Client: What surface does the binder cover on this target, a surface-adhesin E family protein from Eikenella?

Target: MKKYIFIVLLIGMAAFAQAQTNRWKPIYTDDKGTTTYIDTRTASRNGVWSILVGNNSNYNPNENTGGSYAKIHMRIKCRQRQFATTFFAFYDEEQGERVLRNQGNTAIFHDVIPDSEAERMLEYICRRYR

Starting antibody Fv: VH: QVQLQQSGAELAKPGASVNLSCKASGYTGFFGTDHWVKQRPGQGLEWIGYIIPIIGYISYNQQFKDKATLTADKSSSTAYMQLSRLTYEDSSVYYCARRDILAVRARQYENVWGTGTTVTVSS VL: DVLMTQIPLSLPVSLGDQASISCRSSQNLVDDNGINLLEWYLQKPGQSPKLLIYKGSNRYSGVPDRFSGSGSGTDFTLKISRVEAEDLGVYYCFQSAFDEDTFGSGTKLEIK

Consultant: It covers a stretch of beta strands and adjoining loops, where the target's Leu52, Phe88 and Phe90 lie near the charged Glu94, Arg98 and Arg101. The structures, and every verdict on binding, are computed rather than measured. Numbering is sequential along each chain, and residues without a chain label are the target's. Each design is compared with the template, the best so far.

Client: Would heavy-chain Leu102Trp and Arg105Ile, in CDR-H3, give a firmer hold?

Consultant: No, the predicted hold is far weaker. The tryptophan keeps Phe90 but trades Asp92 for Ser68 and Tyr69, and the binder shifts. The isoleucine finds new packing but cannot replace the arginine's salt bridge to Glu94.

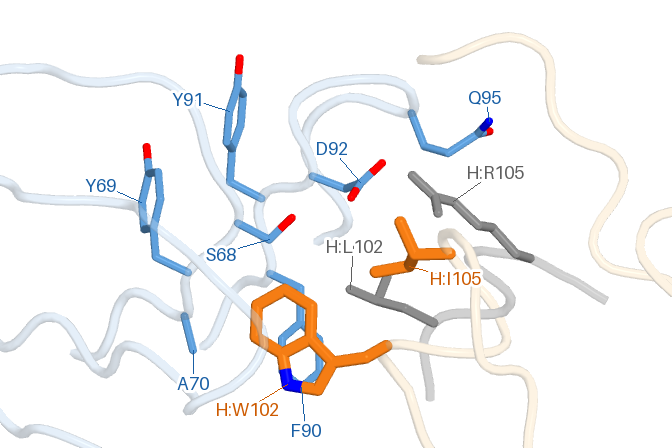
Heavy-chain Leu102Trp and Arg105Ile near Phe90 and Asp92, with old side chains gray, new ones orange and target residues blue. These views use one predicted model apiece and draw its polar contacts as dashes; the text follows the consensus of the predictions, so the two can differ.

Client: Which way does affinity move with heavy-chain Phe30Thr and Val104Thr plus light-chain Asp99Glu?

Consultant: Downward, in the prediction. The CDR-H1 phenylalanine lies against Thr34, Leu52, Gly54 and Ala70, while threonine reaches only Thr34, probably leaving that patch underfilled. Heavy-chain 104 stays peripheral, and the glutamate preserves the salt bridge to Arg101.

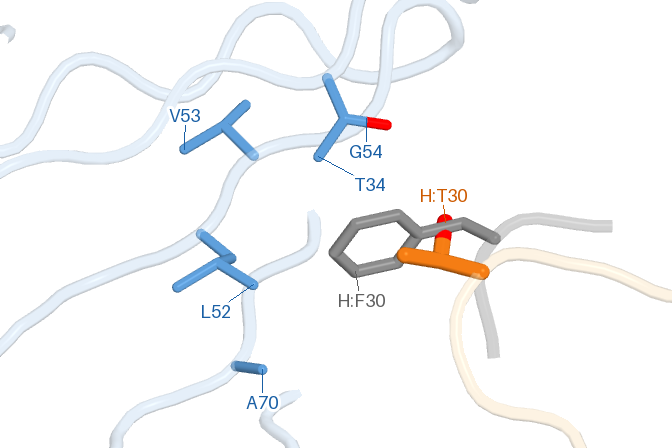
Heavy-chain Phe30Thr beside Thr34, Leu52 and Ala70.

Client: How do heavy-chain Ile55Leu and Gly56Ser with light-chain Leu37Ile change binding?

Consultant: They erode predicted binding. In CDR-H2, leucine retains Ile72 and Phe88, and serine picks up Ala118. But light-chain 37 loses Arg98, and CDR-H3 loses backbone hydrogen bonds, so even conservative mutations may disturb the fit.

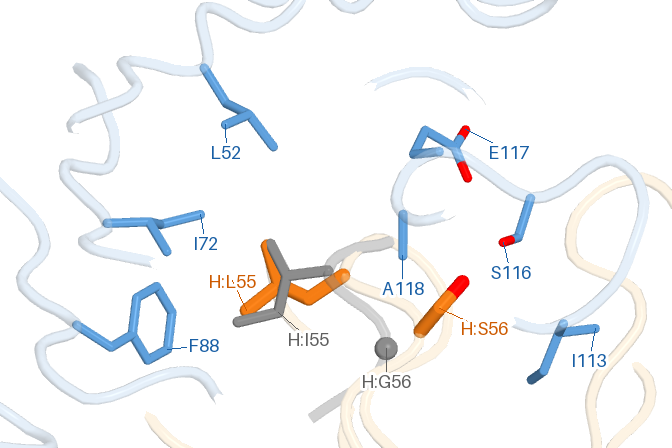
Heavy-chain Ile55Leu and Gly56Ser near Ile72, Phe88 and Ala118.

Client: Would heavy-chain Ile52Ser with light-chain Leu37Pro bind any differently?

Consultant: Yes, far more weakly, by prediction. Proline still touches Arg98, but the small, polar serine gives up the isoleucine's packing on Phe88. Losing that hydrophobic contact is a plausible cause, though proline could also strain its loop.

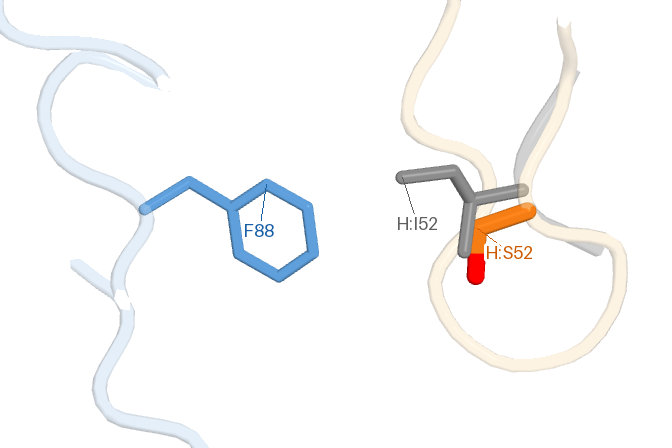
Heavy-chain Ile52Ser beside Phe88.

Client: Tell me whether heavy-chain Tyr57Gly and Leu102Val affect binding.

Consultant: They seem to: modelled binding weakens. Glycine surrenders the tyrosine's packing on Thr85, Phe88 and Arg101, and its hydrogen bond to Arg101. Valine keeps Phe90 but loses Asp92, and the shifted binder brings light-chain Lys55 near the like-charged Arg98.

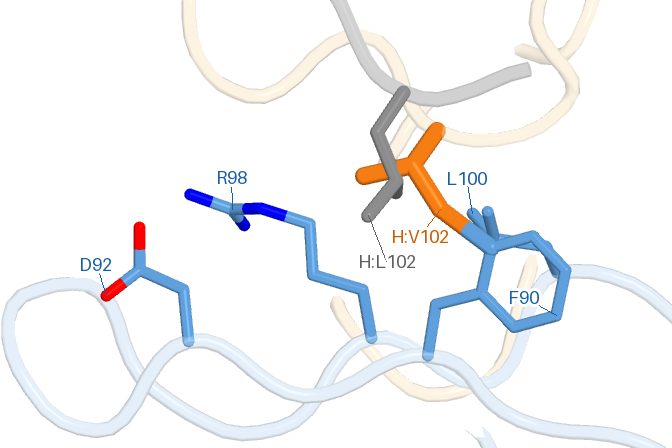
Heavy-chain Leu102Val near Phe90 and Asp92.

Client: Does heavy-chain Tyr57Trp with light-chain Asp32Glu and Asn33Val raise, lower or preserve binding?

Consultant: It lowers predicted binding sharply. Tryptophan keeps the tyrosine's packing partners without its hydrogen bond, and light-chain 32 makes no lasting contact either way. Valine cannot reproduce the asparagine's hydrogen bonds to the backbone of Gln95 and Glu97, which may loosen CDR-L1.

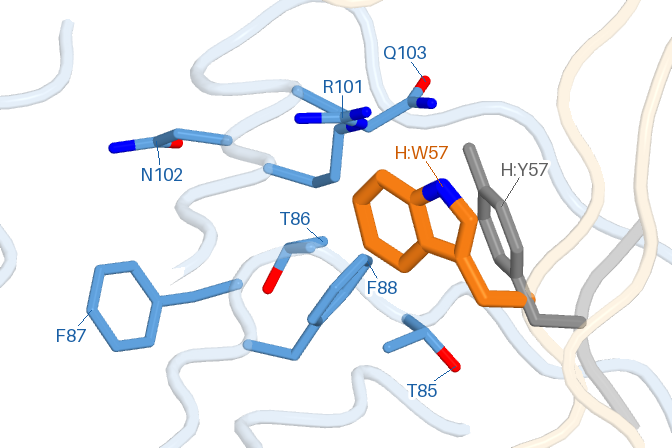
Heavy-chain Tyr57Trp near Thr85, Phe88 and Arg101.

Client: Would heavy-chain Tyr57Val and Ala103Leu grip more firmly?

Consultant: No, less firmly, as modelled. Valine reaches Thr85 but not Phe88 or Arg101, again suggesting that a small side chain falls short here. Leucine gains Phe90, but the alanine's backbone hydrogen bond to Gln95 disappears.

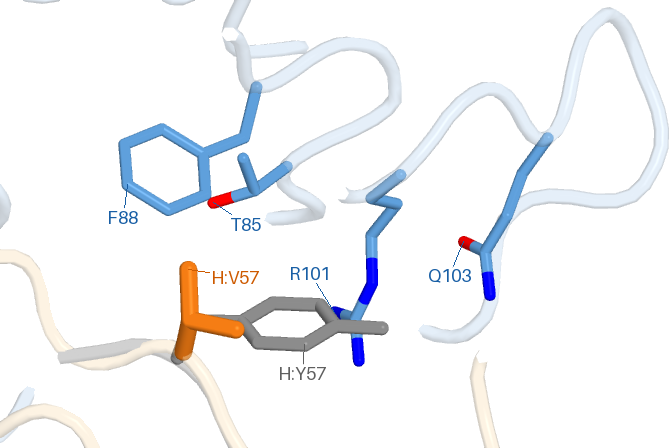
Heavy-chain Tyr57Val near Thr85, Phe88 and Arg101.

Client: Where does affinity go with heavy-chain Ile54Leu and Leu102Tyr?

Consultant: Steeply downward, in the prediction. Heavy-chain 54 keeps Thr34 and Leu52, while tyrosine adds Gln95, Arg98 and a hydrogen bond to the Gly96 backbone. Elsewhere, heavy-chain Phe30 loses Thr34 and heavy-chain Ala103 loses Gln95, but the contacts hardly explain so large a drop.

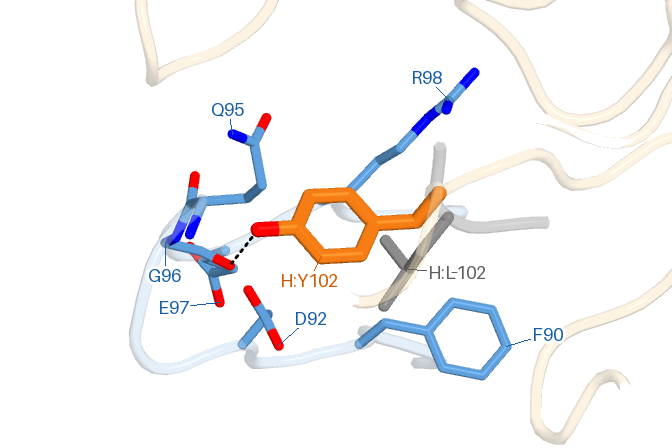
Heavy-chain Leu102Tyr near Phe90, Gln95 and Gly96.

Client: What do heavy-chain Tyr57Trp and Val104Thr do to binding?

Consultant: They boost predicted binding, and this design becomes the template. The binder shifts, and the broad indole ring adds Thr86, Phe87, Asn102 and Gln103 to the tyrosine's packing partners. CDR-H2 gains backbone hydrogen bonds to Thr85 and Gln103, and threonine settles against Asp92, where valine only grazes. Each mutation also appears in an earlier, poorer design, so context seems to matter.

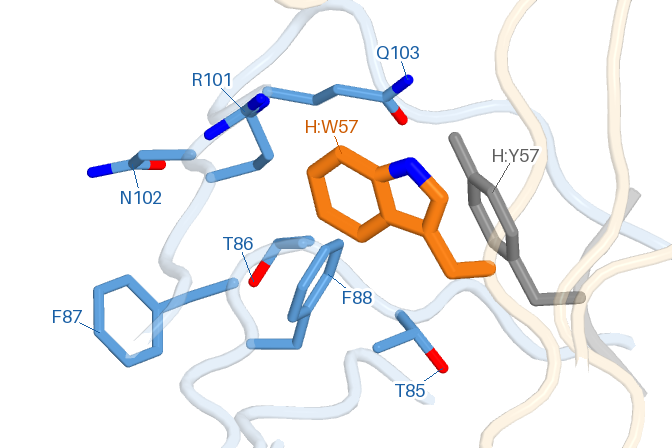
Heavy-chain Tyr57Trp against Thr85 through Phe88 and Arg101 through Gln103.

Client: Would heavy-chain Phe30Trp and Thr104Val with light-chain Ala97Leu bind differently from this template?

Consultant: Yes, predicted binding is much weaker. Tryptophan hydrogen-bonds to Asn56 but abandons Leu52, Ala70 and Phe90, perhaps being too bulky for the phenylalanine's place. CDR-H2 slips off Phe90, valine loses Asp92, and the light-chain leucine finds no stable partner.

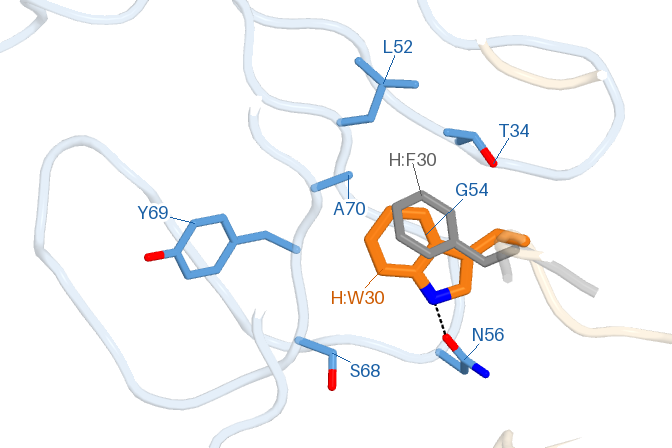
Heavy-chain Phe30Trp near Leu52, Asn56 and Ala70.

Client: Is binding affected by heavy-chain Ile101Glu and Leu102Ile with light-chain Ala97Tyr?

Consultant: Apparently so: it weakens greatly in the model. Glutamate gains a salt bridge to Arg98 but loses Phe88 and Val99, and its charge probably sits poorly beside Phe90. Heavy-chain 102 keeps only Phe90, the tyrosine makes no lasting contact, and the binder moves.

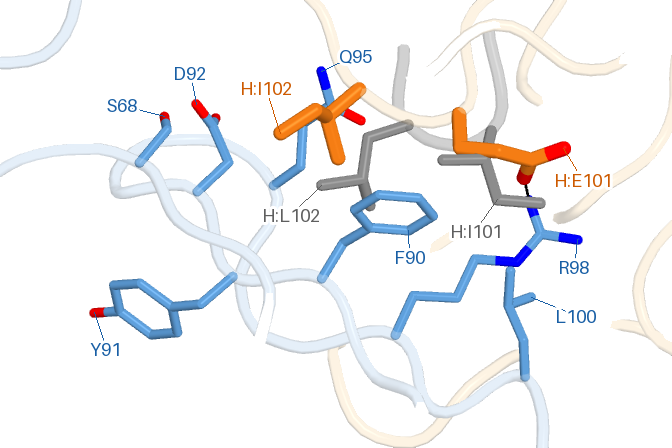
Heavy-chain Ile101Glu and Leu102Ile near Phe90, Arg98 and Leu100.

Client: Do heavy-chain Phe30Thr and light-chain Asp99Glu raise, lower or preserve binding?

Consultant: They lower it greatly, by prediction. Threonine hydrogen-bonds to Thr34 but vacates the patch running from Leu52 to Phe90. In the shifted complex, the longer glutamate also misses the aspartate's salt bridge to Arg101.

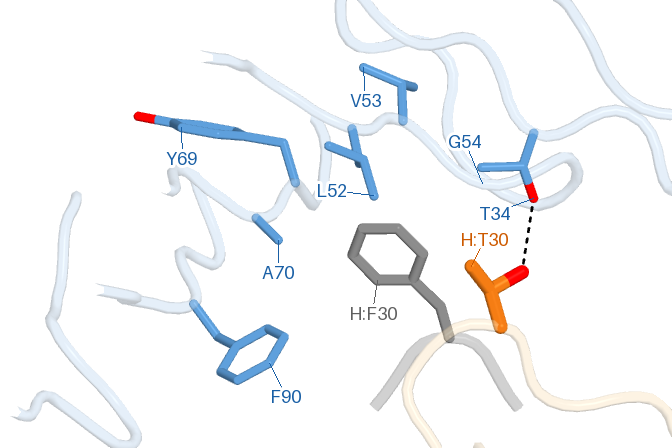
Heavy-chain Phe30Thr near Thr34, Leu52 and Phe90.

Client: Would heavy-chain Trp57Tyr and Arg105Lys hold on more firmly?

Consultant: No, the computed hold is far weaker. Tyrosine gives up Thr86, Phe87, Asn102 and Gln103, lysine loses the arginine's contact with Gln95, and several heavy-chain residues leave Phe90. That supports a role for the larger ring without isolating it.

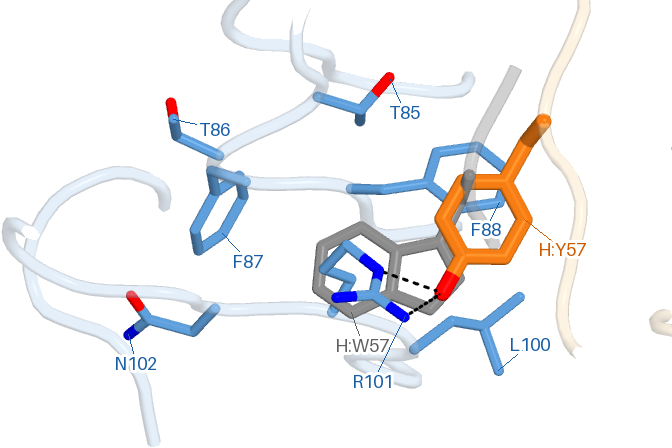
Heavy-chain Trp57Tyr near Phe87, Phe88 and Arg101.

Client: Which way does affinity move with heavy-chain Ala106Lys plus light-chain Asp32Glu and Ile35Asn?

Consultant: Upward, in the prediction, making this the template. Where alanine only brushes Gln95, lysine forms a salt bridge to Glu94. Asparagine replaces hydrophobic packing on Glu97 with a hydrogen bond. These polar matches to an acidic loop plausibly outweigh the salt bridge to Arg98 that light-chain 32 loses.

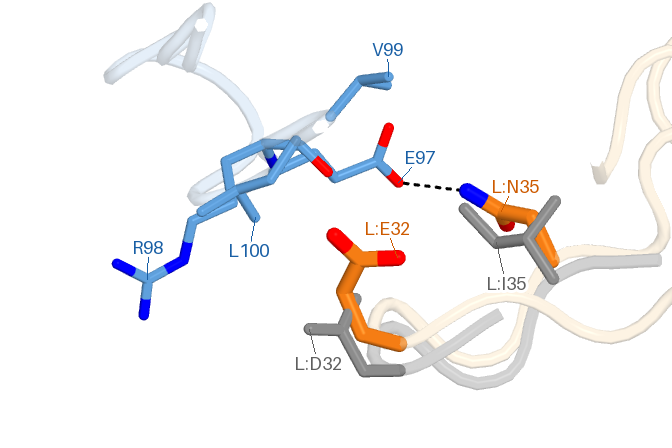
Light-chain Asp32Glu and Ile35Asn near Glu97 and Arg98.

Client: How do heavy-chain Phe30Thr and Gly56Ala change binding?

Consultant: They badly erode predicted binding. Threonine loses Leu52, Tyr69, Ala70 and Phe90, and although heavy-chain Phe31 moves onto part of that patch, it seems not to compensate. Alanine touches Phe83 but lacks the glycine's backbone hydrogen bond to His110.

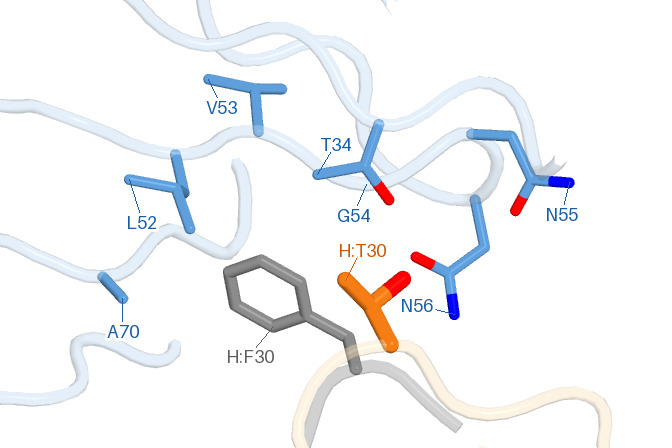
Heavy-chain Phe30Thr near Thr34, Leu52 and Ala70.

Client: Would heavy-chain Leu102Val with light-chain Asp99Glu bind any differently?

Consultant: Yes, more weakly, as modelled. The shorter valine leaves Phe90, Tyr91 and Glu97 through Val99 for Ser68 and Asp92. Glutamate gains hydrogen bonds to the Gln103 and Gly104 backbone, but the binder shifts and heavy-chain Phe30 loses much of its packing.

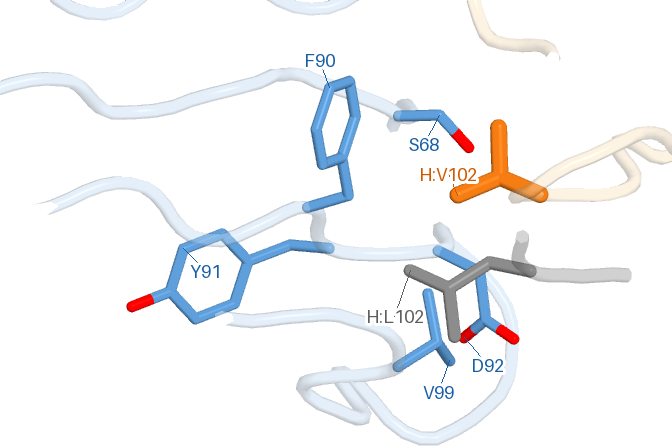
Heavy-chain Leu102Val near Ser68, Phe90 and Asp92.

Client: Which design is best overall?

Consultant: The one carrying heavy-chain Tyr57Trp, Val104Thr and Ala106Lys with light-chain Asp32Glu and Ile35Asn. It is predicted to bind far better than the starting antibody, with a confidently modelled interface.

Its sequence: VH: QVQLQQSGAELAKPGASVNLSCKASGYTGFFGTDHWVKQRPGQGLEWIGYIIPIIGWISYNQQFKDKATLTADKSSSTAYMQLSRLTYEDSSVYYCARRDILATRKRQYENVWGTGTTVTVSS VL: DVLMTQIPLSLPVSLGDQASISCRSSQNLVDENGNNLLEWYLQKPGQSPKLLIYKGSNRYSGVPDRFSGSGSGTDFTLKISRVEAEDLGVYYCFQSAFDEDTFGSGTKLEIK

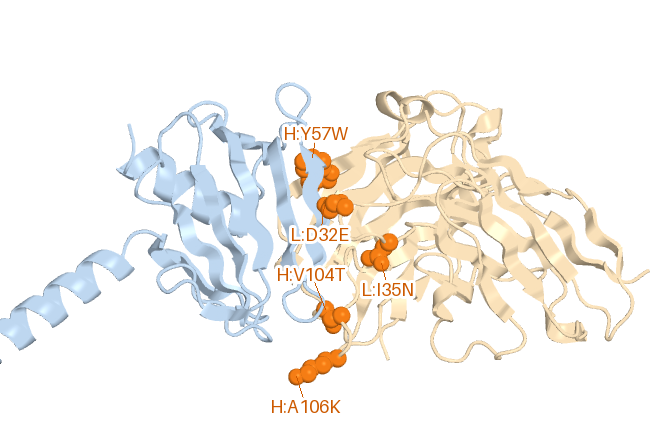
The whole final complex, with the target pale blue, the binder pale orange and mutated side chains as orange spheres.

Client: What does this target want from a binder?

Consultant: The predictions favor hydrophobic cover over Leu52, Phe88 and Phe90, supplied by heavy-chain Phe30, Ile52, Ile54, Ile55, Ile101 and Leu102. They favor a broad aromatic at heavy-chain 57, spanning the strands around Phe88 and Arg101. At the acidic edge, they favor a positive charge at heavy-chain 106 for Glu94, and polar side chains at light-chain 33 and 35 near Glu97.

Mutations always come in groups, so individual effects remain inferences. Still, the predictions argue against shrinking heavy-chain 57, putting polar or charged groups at heavy-chain 52 or 101, and lengthening light-chain Asp99. Heavy-chain Phe30 and Leu102 seem to need a close fit, since designs with either larger or smaller replacements all fare worse.